Q: The target is a ketosteroid isomerase-like protein from Actinomycetes.

Target sequence: MPHANSREPRDVIEFLLQSLAGKDLVAVADLYADDAVVRQPFAKPEIVLTGRAEIEQFLGVLNRAPITLSPRDIQVHRTADPEVVVGEWDNDMTRTTDGATASMHNIAVFCVRDGRVAWSRDYHDHAVLAGLMS

Starting minibinder: DDDDDDDDDDDKREFLRLANELADVIELYWETRDKKYLKEILEIKKKLLGLGKRKKRREFYPYIVRALMLNPKYREVFEEAERQ

Predicted structure:
């Protein structure tokens, strides 16, 4: 039976990506299933987060960094698998301590079941992010 | 052939928990200026360093710690704790 979070996968991911602009990134973890797996294959080494608790903890650390995210140009594409969508978006980032900026292009594959992300593969430009974190 | 992910997941979860606890204790020091929190910061640092040394195949430590140290408030308090 549908749950309160049984929105279509595309709508779930549009909401998730819009939520990156929020001041409480930890709340984004609520959009993931308890046993969700997030991978970031372009990270060196690859980042693998297993379970909502790990995702929440990772977001908690990032939420304390003095970098704001401003997502834009969000496009979420359906695939032949109704549970799987592809998101493309940019993040405009500002380091709040000195105003430095950068923009990062992102693409990710999401599987959404029962209104929550079951898994994702997030492909970020980690070199741009590392530049702001140095 | 290695089942590192199971043991690594427990240590990774503990590492992430400690990183968030470090930030929380730093903010408690800011709010209270009670020097007992500087001692706690050093103890958490020792635990994080211990986990990092055991986790040659998991390299969260530099990424996570760098994210926290971008905040000059956290970096400054951390450095003050090391001078105590």
């Amino acid at each position: 039976m549908p749950h309160a979070n049984s929105r279509e996968p595309r709508d779930v991911i549009e909401f998730l990506l819009q939520s990156l602009a929020g001041k409480d990134l930890v709340a984004v973890a609520d959009l993931y299933a308890d046993d969700a797996v997030v991978r970031q294959p372009f990270a060196k080494p690859e980042i693998v987060l297993t379970g909502r608790a790990e995702i929440e903890q990772f977001l908690g650390v990032l939420n304390r960094a003095p970098i704001t995210l401003s997502p834009r140009d969000i496009q979420v594409h359906r695939t032949a698998d109704p549970e799987v969508v592809v998101g493309e978006w940019d993040n405009d980032m500002t380091r709040t301590t000195d105003g430095a900026t950068a923009s990062m292009h992102n693409i990710a594959v999401f599987c959404v079941r029962d209104g929550r992300v079951a898994w994702s593969r997030d492909y970020h430009d980690h070199a741009v992010l590392a530049g702001l974190m140095s | 052939d290695d089942d590192d992910d199971d043991d690594d997941d427990d240590d990774k979860r503990e590492f992430l928990r400690l990183a968030n606890e470090l930030a929380d204790v730093i903010e408690l020091y800011w709010e209270t200026r009670d020097k007992k929190y500087l001692k706690e910061i050093l103890e958490i640092k020792k635990k994080l360093l211990g986990l990092g040394k055991r986790k040659k195949r998991r390299e969260f430590y530099p990424y996570i710690v760098r994210a926290l140290m971008l905040n000059p408030k956290y970096r400054e308090v951390f450095e003050e704790a090391e001078r105590q």

A: None of these binders has been made or tested, so every structure and every effect on binding is a prediction.

Q: The first variant swaps the binder's Glu59 to Ala. This loop residue rests against the target's Pro45. What happens?

A: It is predicted to bind worse, and the starting design remains the running best. The variant has no reliable placement on the target. Alanine may offer too little surface to hold the loop there.

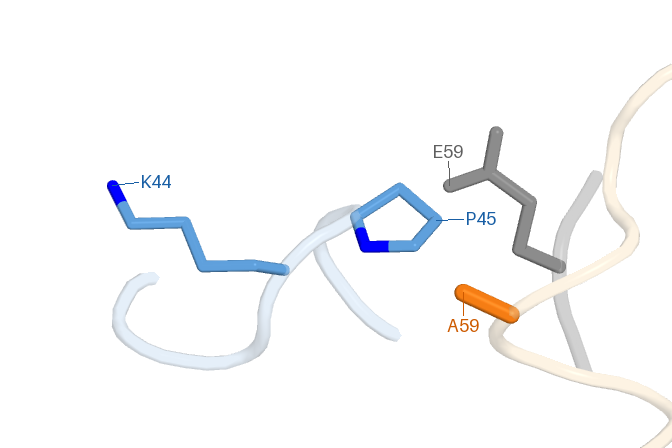
Glu59 to Ala near the target's Lys44 and Pro45, with the old side chain gray, the new one orange and target residues blue. Dashes in these pictures mark polar contacts in a single prediction; the text goes by what most predictions agree on, which may be fewer bonds.

Q: What about Glu59 to Asp, Tyr63 to Val and Leu70 to Gly together? In the binder's third helix, Tyr63 meets the target's Phe58, and Leu70 meets its Pro66, Ile67, Leu132 and Met133.

A: Predicted binding is about unchanged, and the swaps are dropped. The binding arrangement is uncertain, so contacts cannot explain why trimming three side chains costs so little.

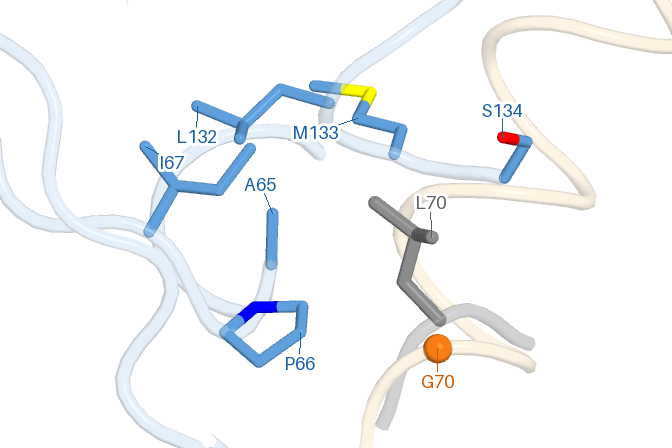
Leu70 to Gly, with the target's Pro66, Ile67, Leu132 and Met133.

Q: Next are Ala19 to Gln and Tyr74 to Trp. Ala19, in the first helix, grazes the target's Val61, while Tyr74, in the fourth, lies against its Arg64.

A: Computed binding goes down, and neither is kept. No dependable pose emerges. Both replacements are larger and might crowd the interface, but either could be responsible.

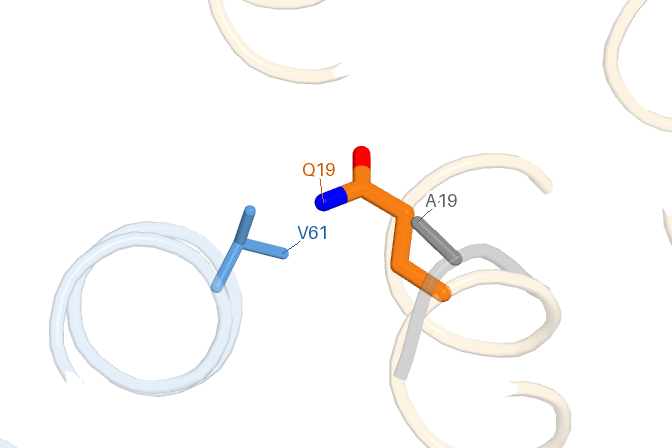
Ala19 to Gln, laid onto the earlier design's pose, beside the target's Val61.

Q: How do Asp6 to Glu and Gly50 to Glu fare? They sit in the first and second helices, without steady target contact.

A: This variant is predicted to bind better and becomes the running best. Neither glutamate contacts the target consistently, but the binder's Phe60 gains a contact with the target's Phe58. Glutamate suits helices better than aspartate or glycine does, so a steadier fold is a plausible cause, though the two effects cannot be separated.

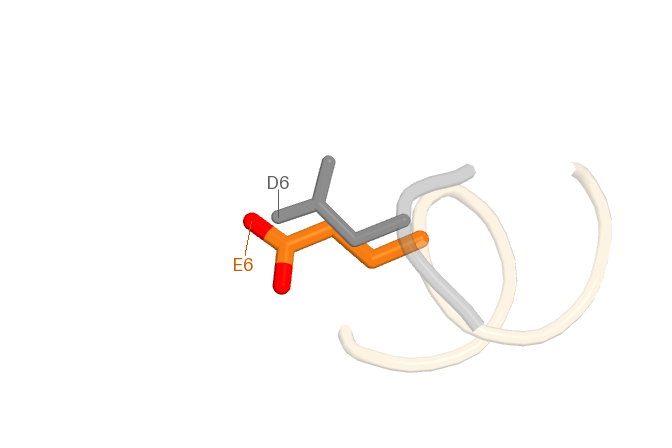
Asp6 to Glu, with no target residue close enough to be drawn.

Q: On that design, take Leu70 to Val and Asn71 to Ser. Leu70 touches the target's Pro66 and Met133, and Asn71, in the following loop, hydrogen-bonds to the backbone of its Arg64.

A: Predicted binding is sharply reduced, so the pair is discarded. The pose is unreliable. Serine may be too short to make asparagine's hydrogen bond, although this variant does not isolate it.

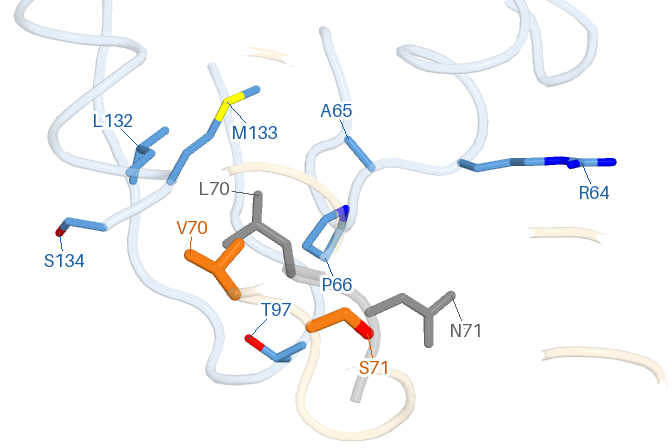
Leu70 to Val and Asn71 to Ser, near the target's Arg64, Pro66 and Met133.

Q: What about two loop swaps, Arg57 to Ile and Glu59 to Val? Arg57 only brushes the target's Pro45, while Glu59 lies against its Lys44 and Pro45.

A: Computed binding stays about level, and the running best stands. Ile57 makes no lasting contact, while Val59 keeps both neighbors and adds the target's Ile47. The binder's Phe60 gains the target's Leu49, but the binder's Asn20 loses a hydrogen bond to the target's Arg64. The gains and the loss may cancel.

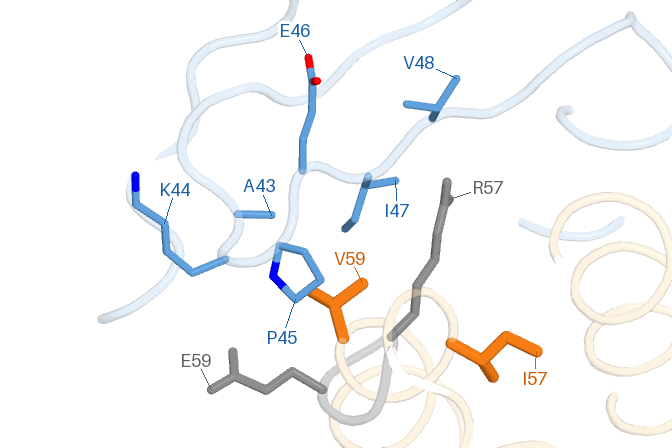
Glu59 to Val and Arg57 to Ile, beside the target's Lys44, Pro45 and Ile47.

Q: Now Lys12 to Asp alone. This first-helix lysine hydrogen-bonds to the backbone of the target's Val48 and lies along its Glu54, forming a salt bridge.

A: The variant is predicted to bind much worse and is set aside. It finds no convincing position. Aspartate probably repels the target's Glu54, and its short, charged side chain cannot donate the hydrogen bond.

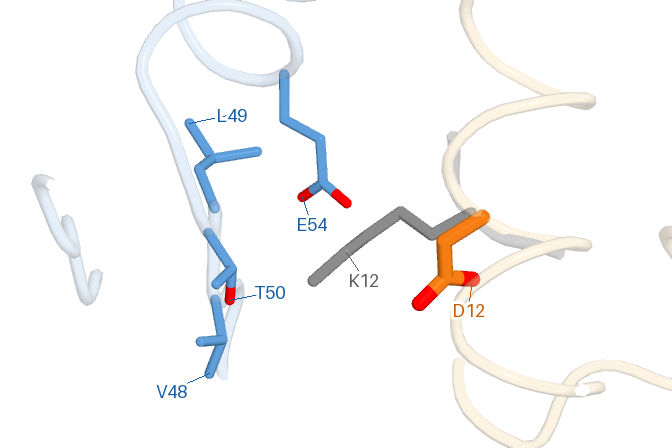
Lys12 to Asp, with the target's Val48 and Glu54.

Q: Consider Arg13 to His, Ile64 to Thr and Leu70 to Tyr. Arg13 forms a salt bridge with the target's Glu54 and hydrogen-bonds to its Thr50 backbone. Ile64 meets the target's Phe58 and Val61, and Leu70 its Pro66 and Met133.

A: Computed binding goes down steeply, and none is retained. Without a trustworthy pose, several explanations remain open: histidine is mostly uncharged, threonine brings a hydroxyl to a hydrophobic patch, and tyrosine may be too bulky.

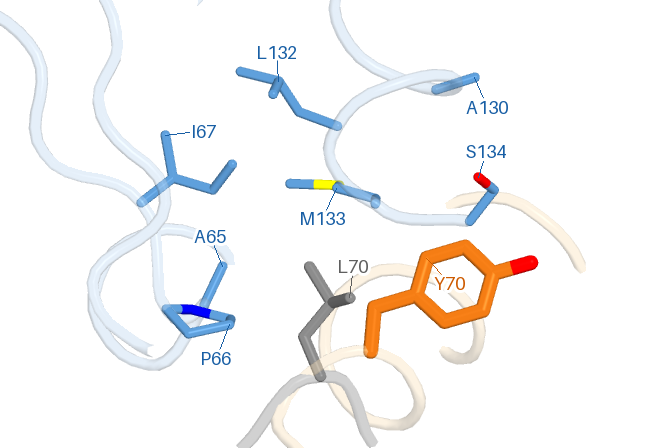
Leu70 to Tyr, near the target's Pro66 and Met133.

Q: What of Tyr63 to Phe, Ile64 to Leu and Leu70 to Val, all in the third helix? Tyr63 contacts the target's Phe58, Leu129 and Met133, Ile64 its Phe58 and Val61, and Leu70 its Pro66 and Met133.

A: Predicted binding is improved, and all three enter the running best. Phe63 meets the target's Leu62, Leu129 and Met133, while Leu64 and Val70 keep their predecessors' partners. The binder's Arg66 and Ala67 gain contact with the target's Met133, and the binder's Leu16 with the target's Glu54.

The helix may fit this hydrophobic surface more closely, though no single swap can take credit. Since Val70 is accommodated here, the earlier loss alongside Ser71 points more toward the serine.

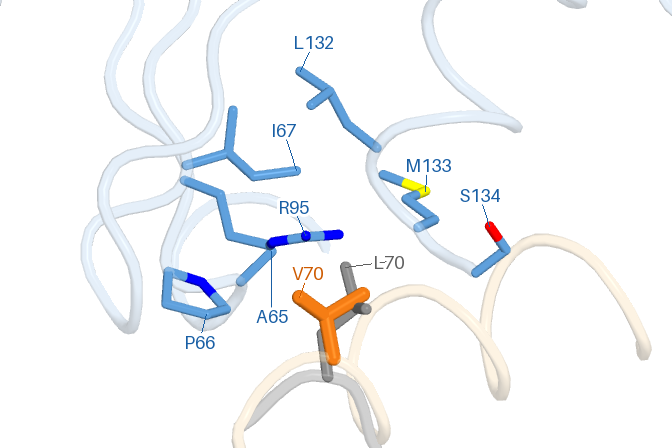
Leu70 to Val, with the target's Pro66, Arg95 and Met133.

Q: And Arg66 to Ala? That third-helix arginine rests on the target's Met133.

A: Predicted binding is greatly reduced, so arginine stays. The variant's placement is uncertain. Arginine's long carbon stem may cover the methionine in a way alanine cannot, though losing the charge could also matter.

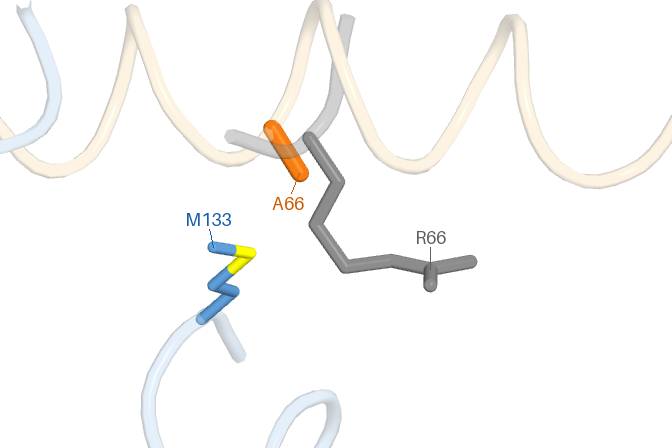
Arg66 to Ala beside the target's Met133.

Q: How about Arg17 to Lys? Arg17, in the first helix, makes only glancing contact with the target's Gln57.

A: It is predicted to bind worse and is not adopted. Lysine has the same marginal contact and the same charge, so the contacts do not account for the decline.

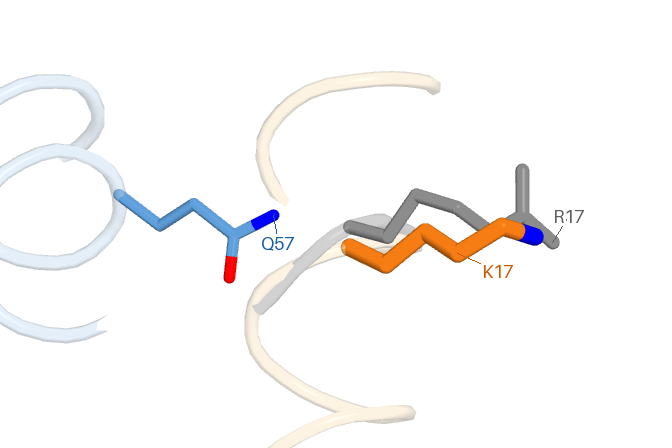
Arg17 to Lys beside the target's Gln57.

Q: Take Lys12 to Arg with Leu64 to Ile. Lys12 bonds to the target's Val48 backbone and Glu54, and Leu64 sits against its Phe58 and Val61.

A: Computed binding hardly moves, leaving the running best as it is. Both replacements preserve those contacts, and the binder's Arg13 gains a hydrogen bond to the target's Thr50. Binder position 12 seems to accept either long, positive side chain, and position 64 either hydrophobic isomer.

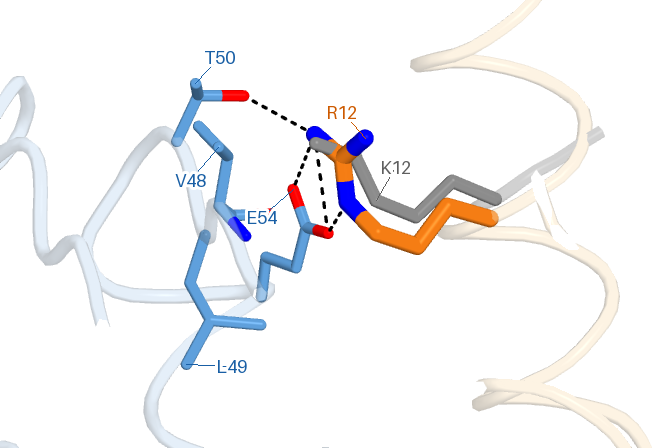
Lys12 to Arg, with the target's Val48, Thr50 and Glu54.

Q: What happens with Phe60 to Tyr and Arg66 to His? Phe60, in the loop, now just skims the target's Pro45, and Arg66 touches its Met133.

A: This pair is predicted to bind far worse and is left behind. No clear pose results. Because alanine at binder position 66 is also costly, losing the arginine is a reasonable suspect, but tyrosine's added hydroxyl could contribute.

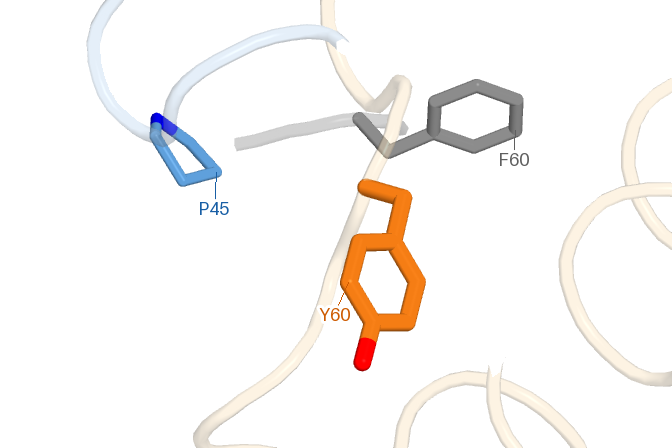
Phe60 to Tyr near the target's Pro45.

Q: Next come Leu16 to Glu and Glu59 to Lys. Leu16, in the first helix, nestles against the target's Glu54, Gln57 and Phe58, while Glu59 meets its Lys44 and Pro45.

A: Computed binding goes down heavily, and both are dropped. The complex cannot be modelled with confidence. Each swap could put like charges together: Glu16 by the target's Glu54, and Lys59 by its Lys44. Glutamate would also be a poor partner for the target's Phe58.

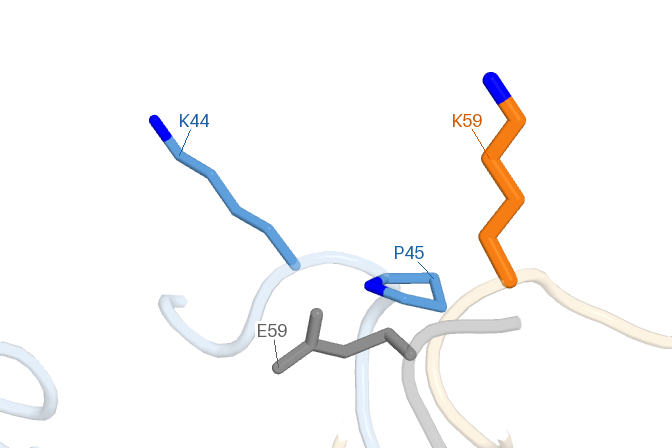
Glu59 to Lys, laid onto the earlier design's pose, near the target's Lys44 and Pro45.

Q: What about Glu59 to Tyr alone, starting from the same contacts with the target's Lys44 and Pro45?

A: Predicted binding is improved, making this the running best. Tyr59 lies against the target's Val48. The binder's Tyr61 now meets the target's Pro45 and Ile47 and hydrogen-bonds to its Val48 backbone, while the binder's Phe63 gives up the target's Leu62, Leu129 and Met133. The aromatic ring probably helps reseat the loop along this target strand, outweighing the lost contacts.

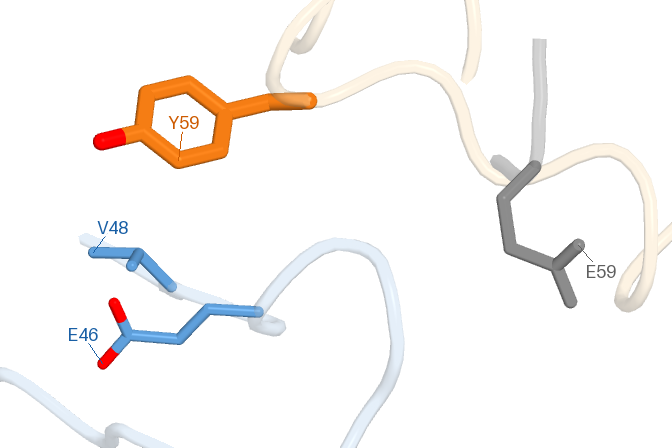
Glu59 to Tyr, with the old binder laid onto the new pose, beside the target's Glu46 and Val48.

Q: Consider Leu16 to Phe, Phe60 to Met and Pro72 to Lys. Leu16 contacts the target's Glu54, Gln57 and Phe58, and Phe60 grazes its Pro45. Pro72, starting the fourth helix, touches the target's Thr97.

A: The variant is predicted to bind much worse, and nothing carries forward. Its pose is doubtful. Phenylalanine might overfill leucine's space, methionine might loosen the loop, or losing proline might unsettle the helix start.

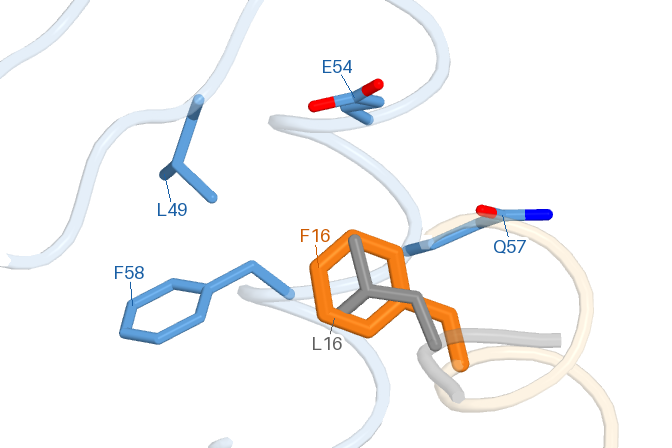
Leu16 to Phe among the target's Leu49, Glu54, Gln57 and Phe58.

Q: How does Tyr74 to Asp do? The tyrosine lies against the target's Arg64.

A: Predicted binding is severely reduced, so tyrosine stays. There is no reliable pose. Although aspartate offers an opposite charge, it probably cannot replace the broad surface that a ring presents to arginine.

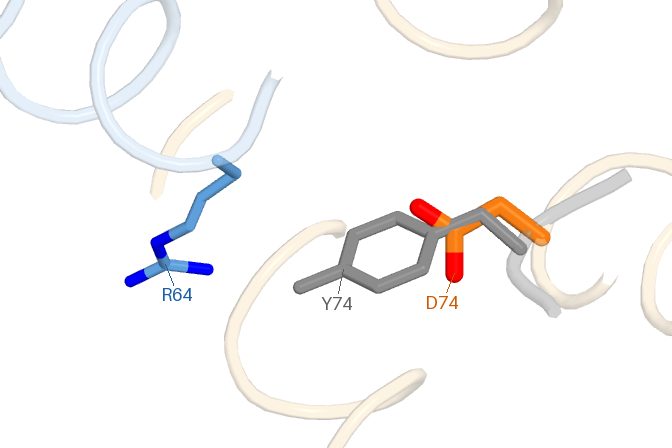
Tyr74 to Asp, laid onto the earlier design's pose, beside the target's Arg64.

Q: And Arg17 to Ala, where arginine makes that faint contact with the target's Gln57?

A: Computed binding goes up, and the swap is kept. Alanine also just grazes the target's Gln57, so contacts do not explain the gain. With lysine predicted to bind worse here, a small, helix-favoring residue may suit this spot better than a long, charged one.

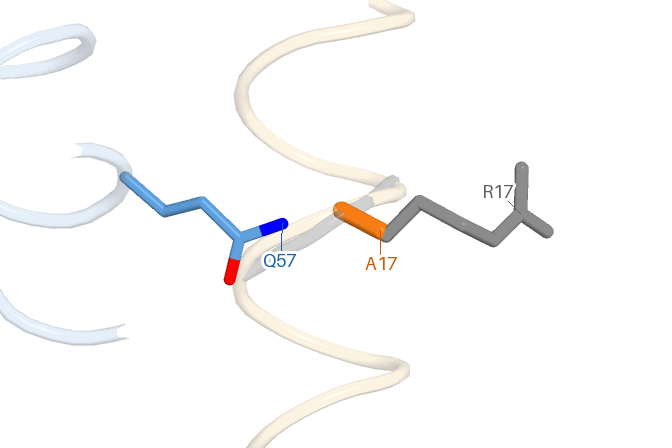
Arg17 to Ala beside the target's Gln57.

Q: Which design is best overall?

A: This last one, which has a confidently modelled interface and is predicted to bind far better than the start. It carries Asp6 to Glu, Arg17 to Ala, Gly50 to Glu, Glu59 to Tyr, Tyr63 to Phe, Ile64 to Leu and Leu70 to Val.

Final sequence: DDDDDEDDDDDKREFLALANELADVIELYWETRDKKYLKEILEIKKKLLELGKRKKRRYFYPFLVRALMVNPKYREVFEEAERQ

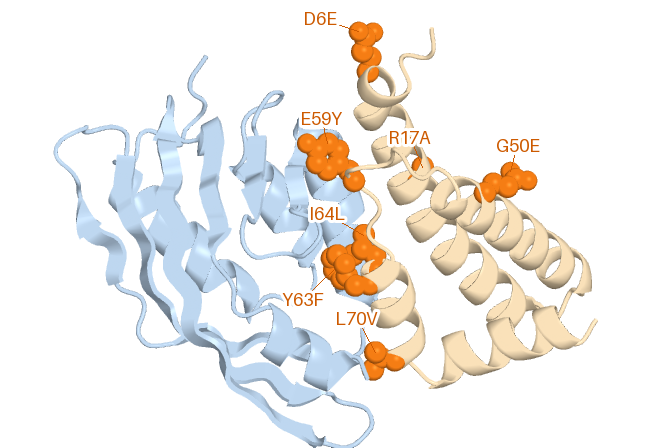
The final complex, with the target pale blue, the binder pale orange and side chains that differ from the start as orange spheres.

Q: What does this target want from a binder?

A: The predictions favor long, positive side chains at binder positions 12 and 13, facing the target's Glu54. Further along that helix, the binder's Leu16 covers the target's Phe58, Asn20 hydrogen-bonds to its Gln57 backbone, and Asp24 forms a salt bridge with its Arg64.

They also favor tyrosines at binder positions 59 and 61, along the target's Pro45 to Val48. Hydrophobic residues at binder positions 63, 64 and 68 cover the target's Ile47, Phe58, Val61 and Leu62, while the binder's Ala67 and Val70 meet its Met133. The binder's Arg66, Asn71 and Tyr74 appear worth preserving, as does a small residue at 17.

The clearest things to avoid, judging by single swaps, are aspartate at binder position 12 or 74, alanine at 59 or 66, and lysine at 17. Charge or extra bulk at 16 and a polar residue at 64 also look unfavorable, though they appear only in combined swaps.